Mutational analysis of a minibinder against a DUF2384 domain

The site on this target, a DUF2384 domain-containing protein from a Gammaproteobacteria bacterium, poses a mixed chemical problem. Leucine, isoleucine, proline and tryptophan side chains offer a nonpolar surface, but arginines and loop backbone lie alongside them. A binder has to cover the former while accommodating the charges and hydrogen-bonding groups of the latter. All structures and binding outcomes here are computed, and none comes from an assay.

Target sequence: MNNVATKMFFRLAEEWGLNRNQQITLLGAPSERTFYRWRSGHIAHLPHDTLERISVLSGIRDATHVLLPIPERANAWVKRPNETFGGRSALDVMLLGRVEHLYQVRRLLESWIA

Starting binder sequence: DEEIEEELEEIQEELEEAIPGPPPGFREKIEEKIEKVEKKHHHHHHHKKLIKKFKKVVKKIKKK

This is the structural model for those sequences.
């Protein structure tokens, strides 16, 4: 369960080209020591907040690939500046640090899907 | 080959820009562009799969 979640997150982080600080922010700001333990696969337990964040991030990634057929460009979209976000990217919104910012991006994408 | 990829990437860029809020008639505009590409390049087997994906996206976009 926890290994599946972290594998999904780190695959997503690779697809989105996230640096370490961005990954830490999206995971709920674990300590660097804890972050590297998670990355190495030595996971005893993930906090509920972190599991929720990974679930929402997975939903965002999935929605981008539903809406954007060319995968490389779908992965790049999260960093694309966007007028609806005031010139910020979806990733910039997600990096504001709270889980509701992740839901905000997911709701936007899902609002397109019939 | 390279021409069809460029045309599909152009359509994808329009999708990327429109995601925050599609203008009126956006779904119909994209559908028409996809059909035009499909007609022009019917012999490209590899790209038929990608064109089918673009058609599926149009179906998933909310009308209006």
């Amino acid at each position: 369960m926890n290994n599946v979640a972290t594998k999904m997150f780190f695959r997503l982080a690779e697809e989105w080209g996230l640096n370490r600080n961005q990954q830490i922010t999206l995971l709920g700001a674990p300590s660097e020591r804890t972050f590297y333990r998670w990355r190495s696969g030595h996971i005893a337990h993930l906090p509920h907040d972190t599991l929720e964040r990974i679930s929402v991030l997975s939903g965002i990634r999935d929605a981008t690939h539903v809406l954007l057929p060319i995968p490389e460009r779908a992965n790049a979209w999260v960093k694309r500046p966007n007028e609806t976000f005031g010139g910020r990217s979806a990733l910039d919104v997600m990096l504001l640090g709270r889980v509701e910012h992740l839901y905000q991006v997911r709701r936007l994408l899902e609002s397109w899907i019939a | 080959d390279e021409e069809i990829e460029e045309e599909l990437e152009e359509i994808q860029e329009e999708l990327e820009e429109a995601i925050p809020g599609p203008p009126p008639g956006f779904r119909e505009k994209i559908e028409e562009k996809i059909e035009k590409v499909e007609k022009k390049h019917h012999h490209h087997h590899h790209h038929k799969k990608l064109i089918k994906k673009f058609k599926k996206v149009v179906k998933k976009i909310k009308k209006k």

The 64-residue binder has three helices and contacts the target mainly through helix 1, the loop after it, helix 3 and the C-terminal tail. Every mutation is in the binder, and residues numbered above 64 belong to the target. Each variant is made from and compared with the baseline, the best design so far, which is initially the starting binder.

Variant 1. I61->T alters a tail residue that rests against target W112. Predicted affinity is essentially unchanged, and the baseline stays. Threonine still touches W112, suggesting that a smaller, partly polar side chain suffices here.

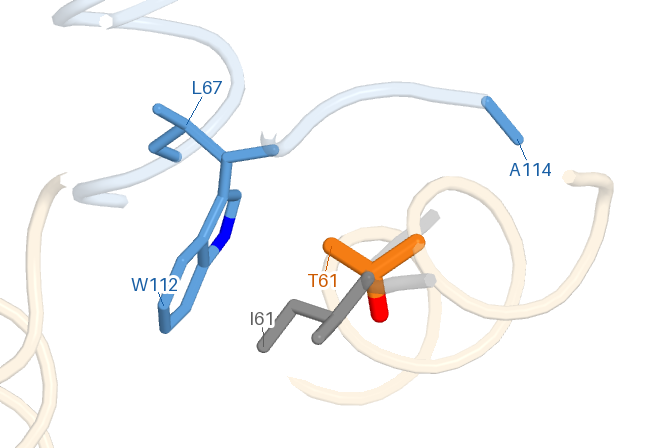
I61->T near target L67, W112 and A114, with the old side chain in gray, the new one in orange and target residues in blue. Here and below, any dashes link polar atoms that lie close in one sampled model; some don't hold up in repeat predictions, and the text doesn't count them.

Variant 2. F54->M/I61->F replaces a helix 3 ring lying against target P69 and I70, along with the isoleucine on W112. The modelled interaction gets weaker, so neither mutation is kept. M54 retains P69 but loses I70, while F61 touches L67 as well as W112. A flexible methionine may cover proline less well than a flat ring, although either mutation could be responsible.

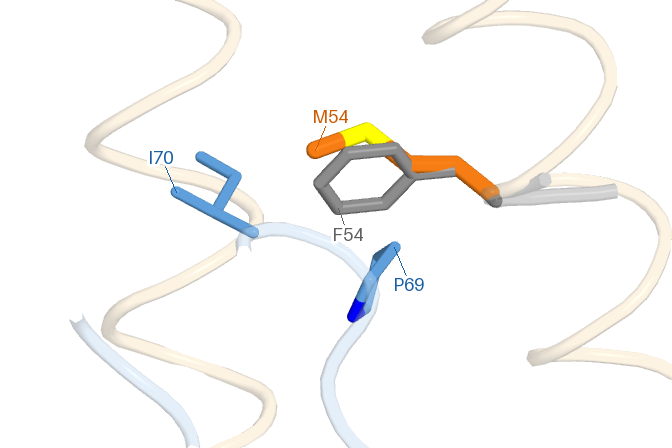
F54->M beside target P69 and I70.

Variant 3. P22->I/V57->F changes a loop proline touching target W112 and a helix 3 valine touching L67 and P69. Predicted affinity holds about level, and the pair is not retained. I22 stays on W112, and F57 gives up L67 for V66 and L68 while keeping P69. The added bulk appears to redistribute the packing without improving it.

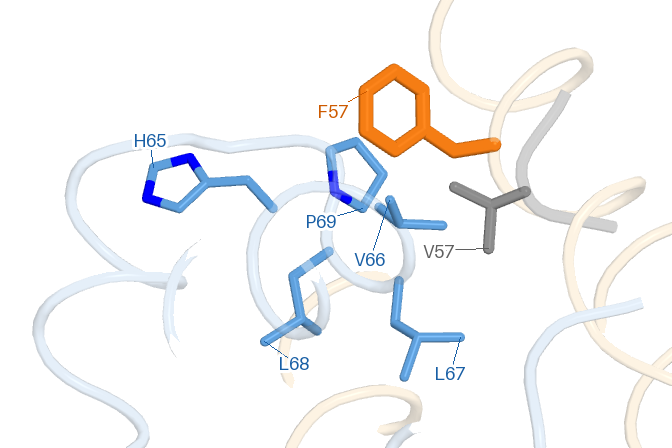
V57->F beside the target segment from H65 to P69.

Variant 4. E16->K/P20->K substitutes a proline next to target T84 and a helix 1 glutamate that forms salt bridges with R73 and R80 and contacts L68 and W77. Predicted affinity falls sharply, and the variant is discarded. The model cannot place this binder reliably. A positive charge facing the arginines is a likely cause, though losing the rigid proline may also disturb the loop.

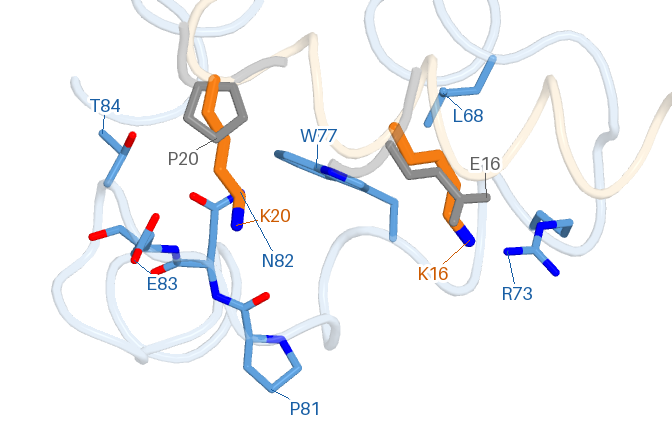
E16->K/P20->K laid onto the earlier design's pose, near target L68, R73, W77 and P81 to T84.

Variant 5. G21->K adds a side chain at a loop position that only grazes target W112. The mutation is predicted to boost binding, and this variant becomes the baseline. K21 makes just marginal contact with T84 and W112, so direct contacts do not explain the gain. Replacing a flexible glycine may help to set the loop's shape.

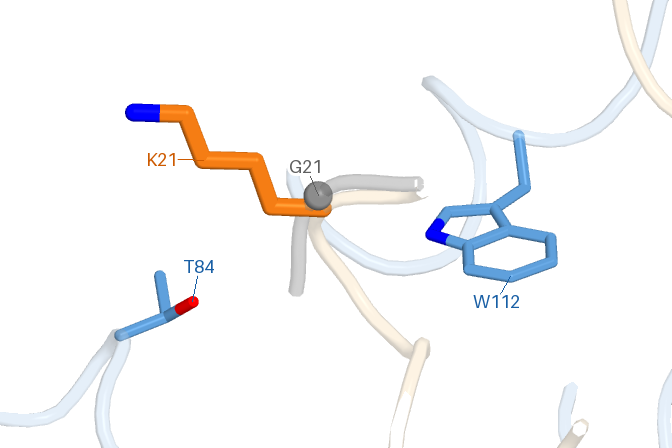
G21->K near target T84 and W112.

Variant 6. I61->R puts a long, charged residue in place of the isoleucine on target W112. The modelled interaction is about as strong as before, leaving the baseline in place. R61 only brushes I113 and A114, while binder L15 and R27 pick up contacts with W112. These may compensate, or I61 may simply contribute little.

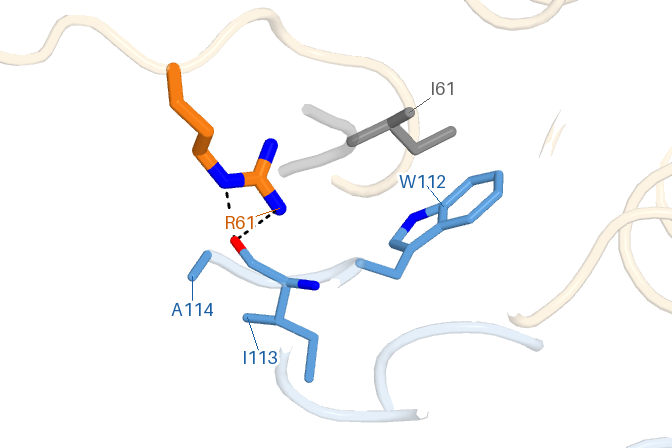
I61->R near target W112, I113 and A114, with the old binder laid onto the new pose.

Variant 7. Q12->N/I61->V shortens two side chains. Q12 in helix 1 lies against target L68, I70 and R73 and hydrogen-bonds to the I70 backbone, while I61 touches W112. The pair is predicted to diminish binding greatly and is dropped. N12 keeps its hydrogen bond and packing with I70 but no longer reaches L68 or R73, and V61 hardly meets the target. Because position 61 tolerates threonine and arginine, reduced packing at 12 is the likelier cause, though it is not tested alone.

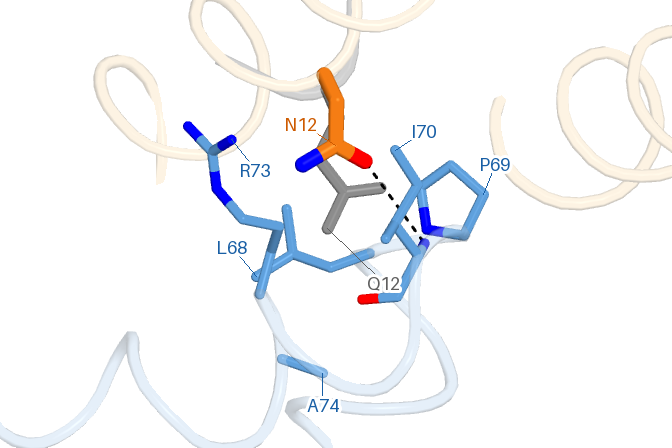
Q12->N among target L68, P69, I70, R73 and A74.

Variant 8. F54->Q exchanges the ring on target P69 and I70 for a polar amide. Predicted affinity decreases steeply, and F54 stays. No dependable binding arrangement emerges. This single mutation suggests that position 54 needs a nonpolar side chain, to cover the target loop or perhaps to support the binder's own helices.

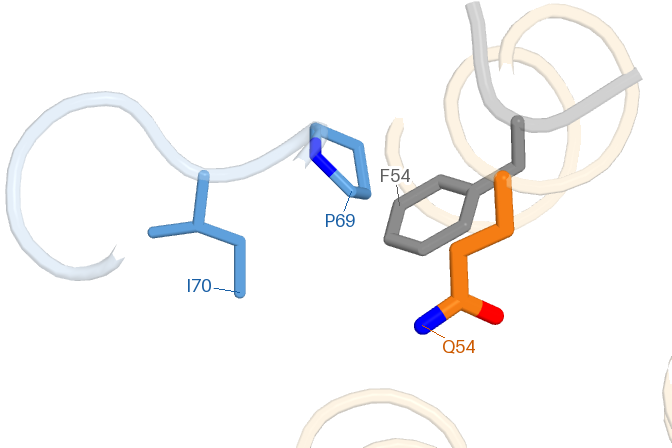
F54->Q beside target P69 and I70.

Variant 9. E16->G/F54->H replaces both the glutamate paired with target R73 and R80 and the phenylalanine on P69 and I70. The modelled interaction gets much weaker, and the baseline stands. The binder's position is again uncertain. Glycine cannot form salt bridges and tends to destabilize helices, while histidine is more polar than phenylalanine, so either could account for the loss.

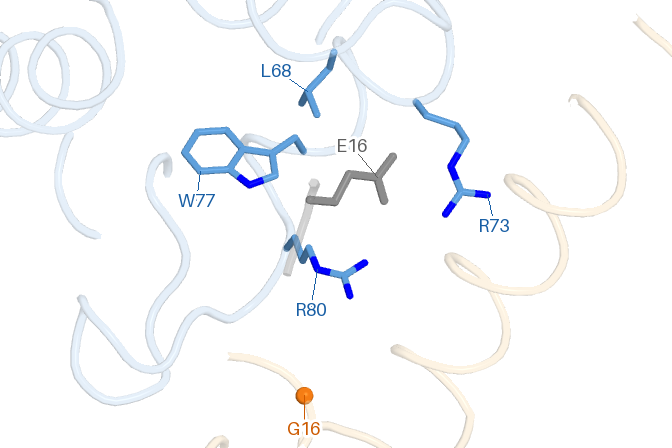
E16->G laid onto the earlier design's pose, near target L68, R73, W77 and R80.

Variant 10. Q12->I/I19->W changes the glutamine on target L68, I70 and R73, and a loop isoleucine that sits among L67, L68, W77 and W112 with a backbone hydrogen bond to N82. Predicted affinity rises substantially, and both mutations enter the baseline. I12 lies against I70 and R73 without the former hydrogen bond. W19 keeps the same nonpolar neighbors and now hydrogen-bonds to the L67 backbone instead of N82. Nearby, binder E9 gains a salt bridge with R73 as E13 loses its arginine pairings. The large indole plausibly fills this hollow better while donating a hydrogen bond, but this variant cannot apportion the credit.

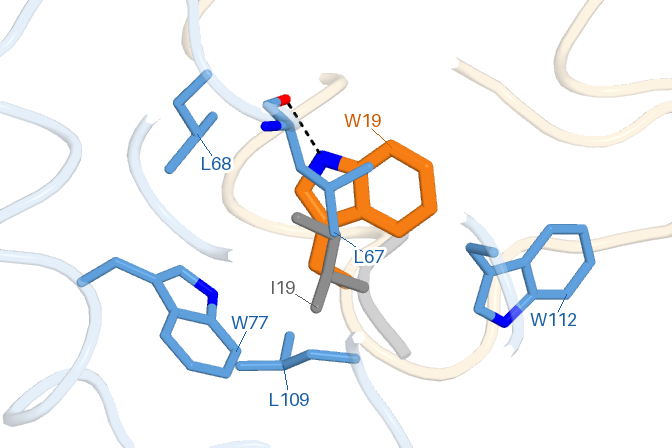
I19->W among target L67, L68, W77, L109 and W112.

Variant 11. W19->I restores isoleucine in place of the tryptophan that contacts target L67, L68, W77 and W112, with I12 left as it is. Predicted affinity falls by a large margin, so W19 is retained. I19 regains the N82 hydrogen bond but loses both the W112 contact and the hydrogen bond to L67. This isolates W19 as a major contributor, probably through its reach and its ring NH.

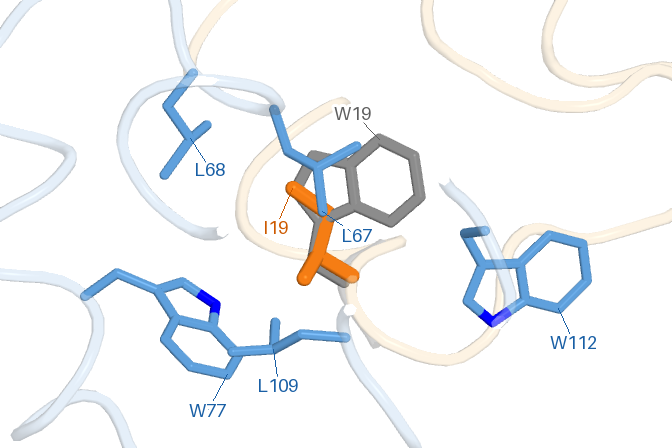
W19->I among target L67, L68, W77, L109 and W112.

Variant 12. I12->N/W19->I alters the isoleucine on target I70 and R73 together with the tryptophan spanning L67, L68, W77 and W112. The modelled interaction gets far weaker, and neither is adopted. N12 touches I70 and R73 and hydrogen-bonds to the I70 backbone, whereas I19 again lacks W112 and the bond to L67. Removing the tryptophan could explain the result by itself, and the hydrogen bond from position 12 does not appear to make up for it.

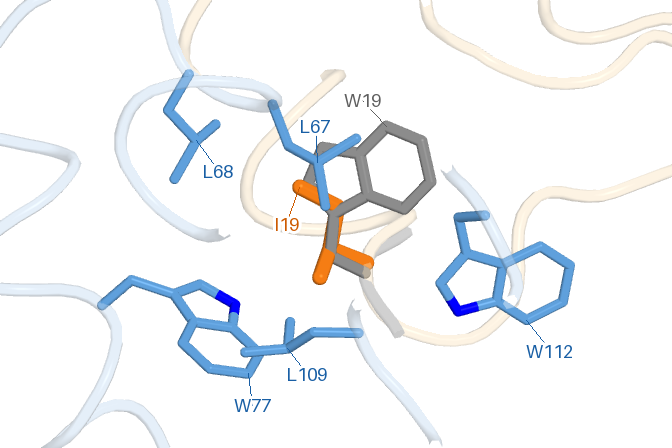
W19->I, from the double mutant, with target L67, L68, W77, L109 and W112.

Variant 13. V57->L lengthens a side chain that now touches target L67, L68 and P69. This is predicted to diminish binding, and valine remains. L57 meets the same residues, although binder I12 loses contact with R73. Since phenylalanine is tolerated here in variant 3, on an earlier baseline and with a second mutation, size alone is an unconvincing explanation. The contacts leave the cause unclear.

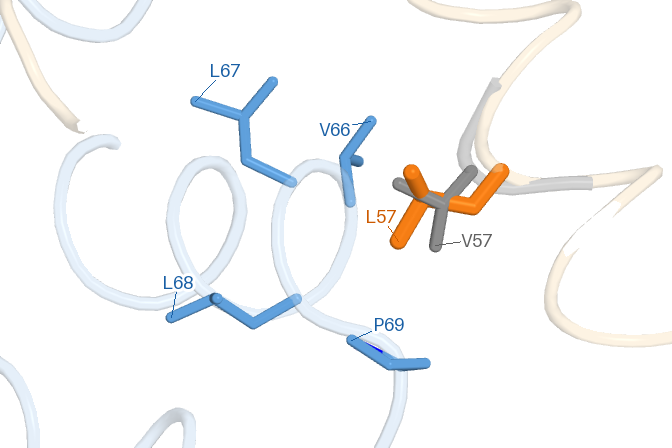
V57->L beside target V66, L67, L68 and P69.

Variant 14. W19->I/K60->L combines replacement of the tryptophan among target L67, L68, W77 and W112 with that of a helix 3 lysine, which touches V66 and forms a backbone hydrogen bond with A114. Predicted affinity decreases markedly, and the baseline is kept. L60 preserves both lysine contacts, while I19 shows the same losses as before. The missing tryptophan is the probable cause.

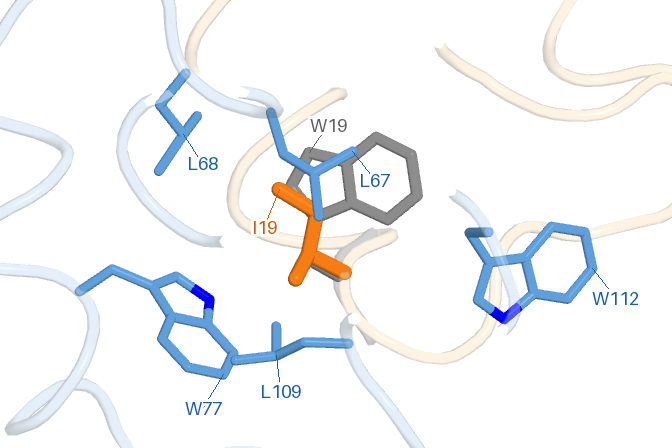
W19->I, from the variant with K60->L, surrounded by target L67, L68, W77, L109 and W112.

Variant 15. K56->Y changes a helix 3 residue that has no persistent contact with the target. Predicted affinity barely moves, and K56 stays. Tyrosine also fails to engage the target, which probably explains why its ring adds nothing.

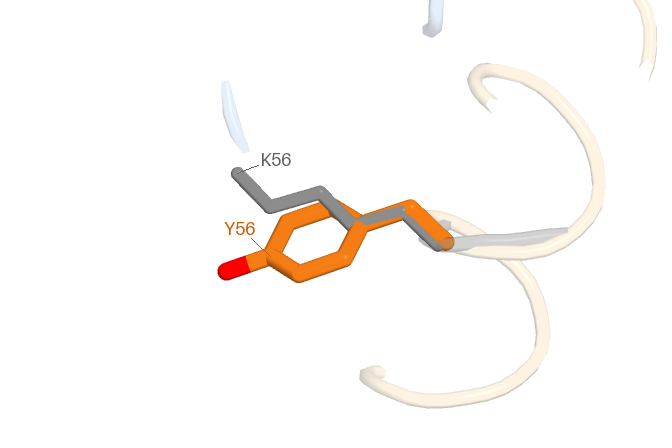
K56->Y, with no target residue close enough to be drawn.

Variant 16. F54->M/K64->F replaces the ring on target P69 and the terminal lysine, which rests on W112 and hydrogen-bonds to the S111 backbone. The modelled interaction gets weaker, and the pair is set aside. M54 still touches P69, and F64 keeps W112 but loses the hydrogen bond. Both variants containing M54 have lower predicted affinity, which casts suspicion on methionine, though the lost bond may matter too.

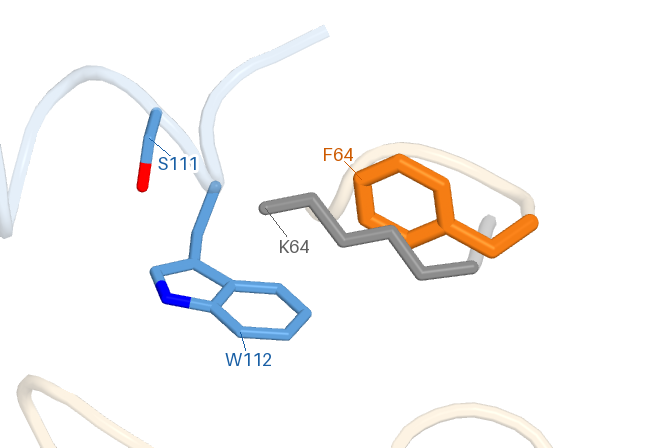
K64->F beside target S111 and W112.

Variant 17. K59->G removes a helix 3 side chain that only skims target A114. Predicted affinity stays much the same, and the baseline is unchanged. G59 has no lasting target contact, consistent with a peripheral position.

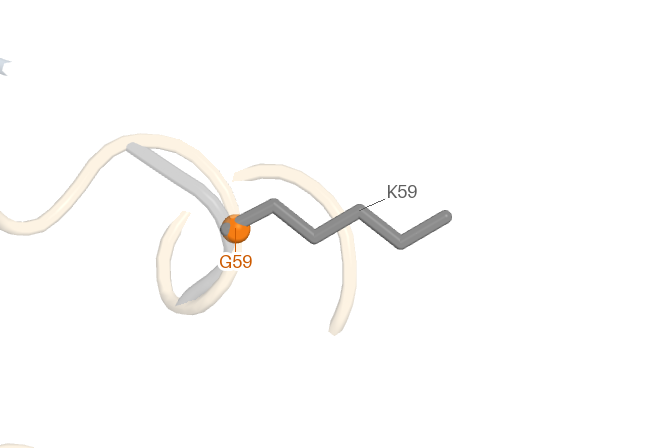
K59->G, with no target residue near enough to be shown.

The best design overall is variant 10, which carries Q12->I/I19->W/G21->K relative to the start. Its predicted affinity is far higher than that of the starting binder, and its interface is modelled with confidence.

Final binder sequence: DEEIEEELEEIIEELEEAWPKPPPGFREKIEEKIEKVEKKHHHHHHHKKLIKKFKKVVKKIKKK

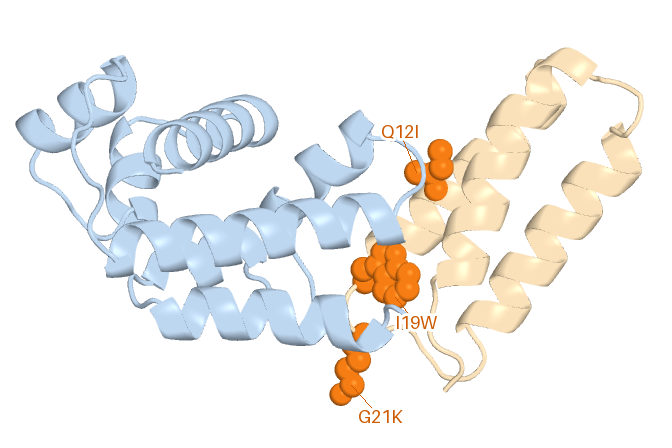
The final complex, with the target in pale blue, the binder in pale orange and side chains that differ from the start as orange spheres.

For this target, the predictions favor a nonpolar center flanked by acidic residues. The clearest preference is for tryptophan over isoleucine at binder position 19, where it spans target L67, L68, W77 and W112 and hydrogen-bonds to the L67 backbone. Over target P69, they favor phenylalanine at 54 and valine rather than leucine at 57. Glutamine at 54 should be avoided, and methionine and histidine there appear only in variants with lower predicted affinity.

Binder E16 pairs with target R73 and R80, assisted by E9 at R73, and is best kept acidic, although it is never mutated alone. Position 12 accommodates isoleucine against target I70 and R73, while asparagine looks a poor choice. In the binder loop, P20 packs against target W77, T84, F85 and L108, and lysine is favored over glycine at 21 for reasons the contacts do not reveal. Binder K60, K62 and K64 hold the target's C-terminal end, partly through backbone hydrogen bonds. Positions 56, 59 and 61 tolerate the single substitutions tried but offer no predicted gain.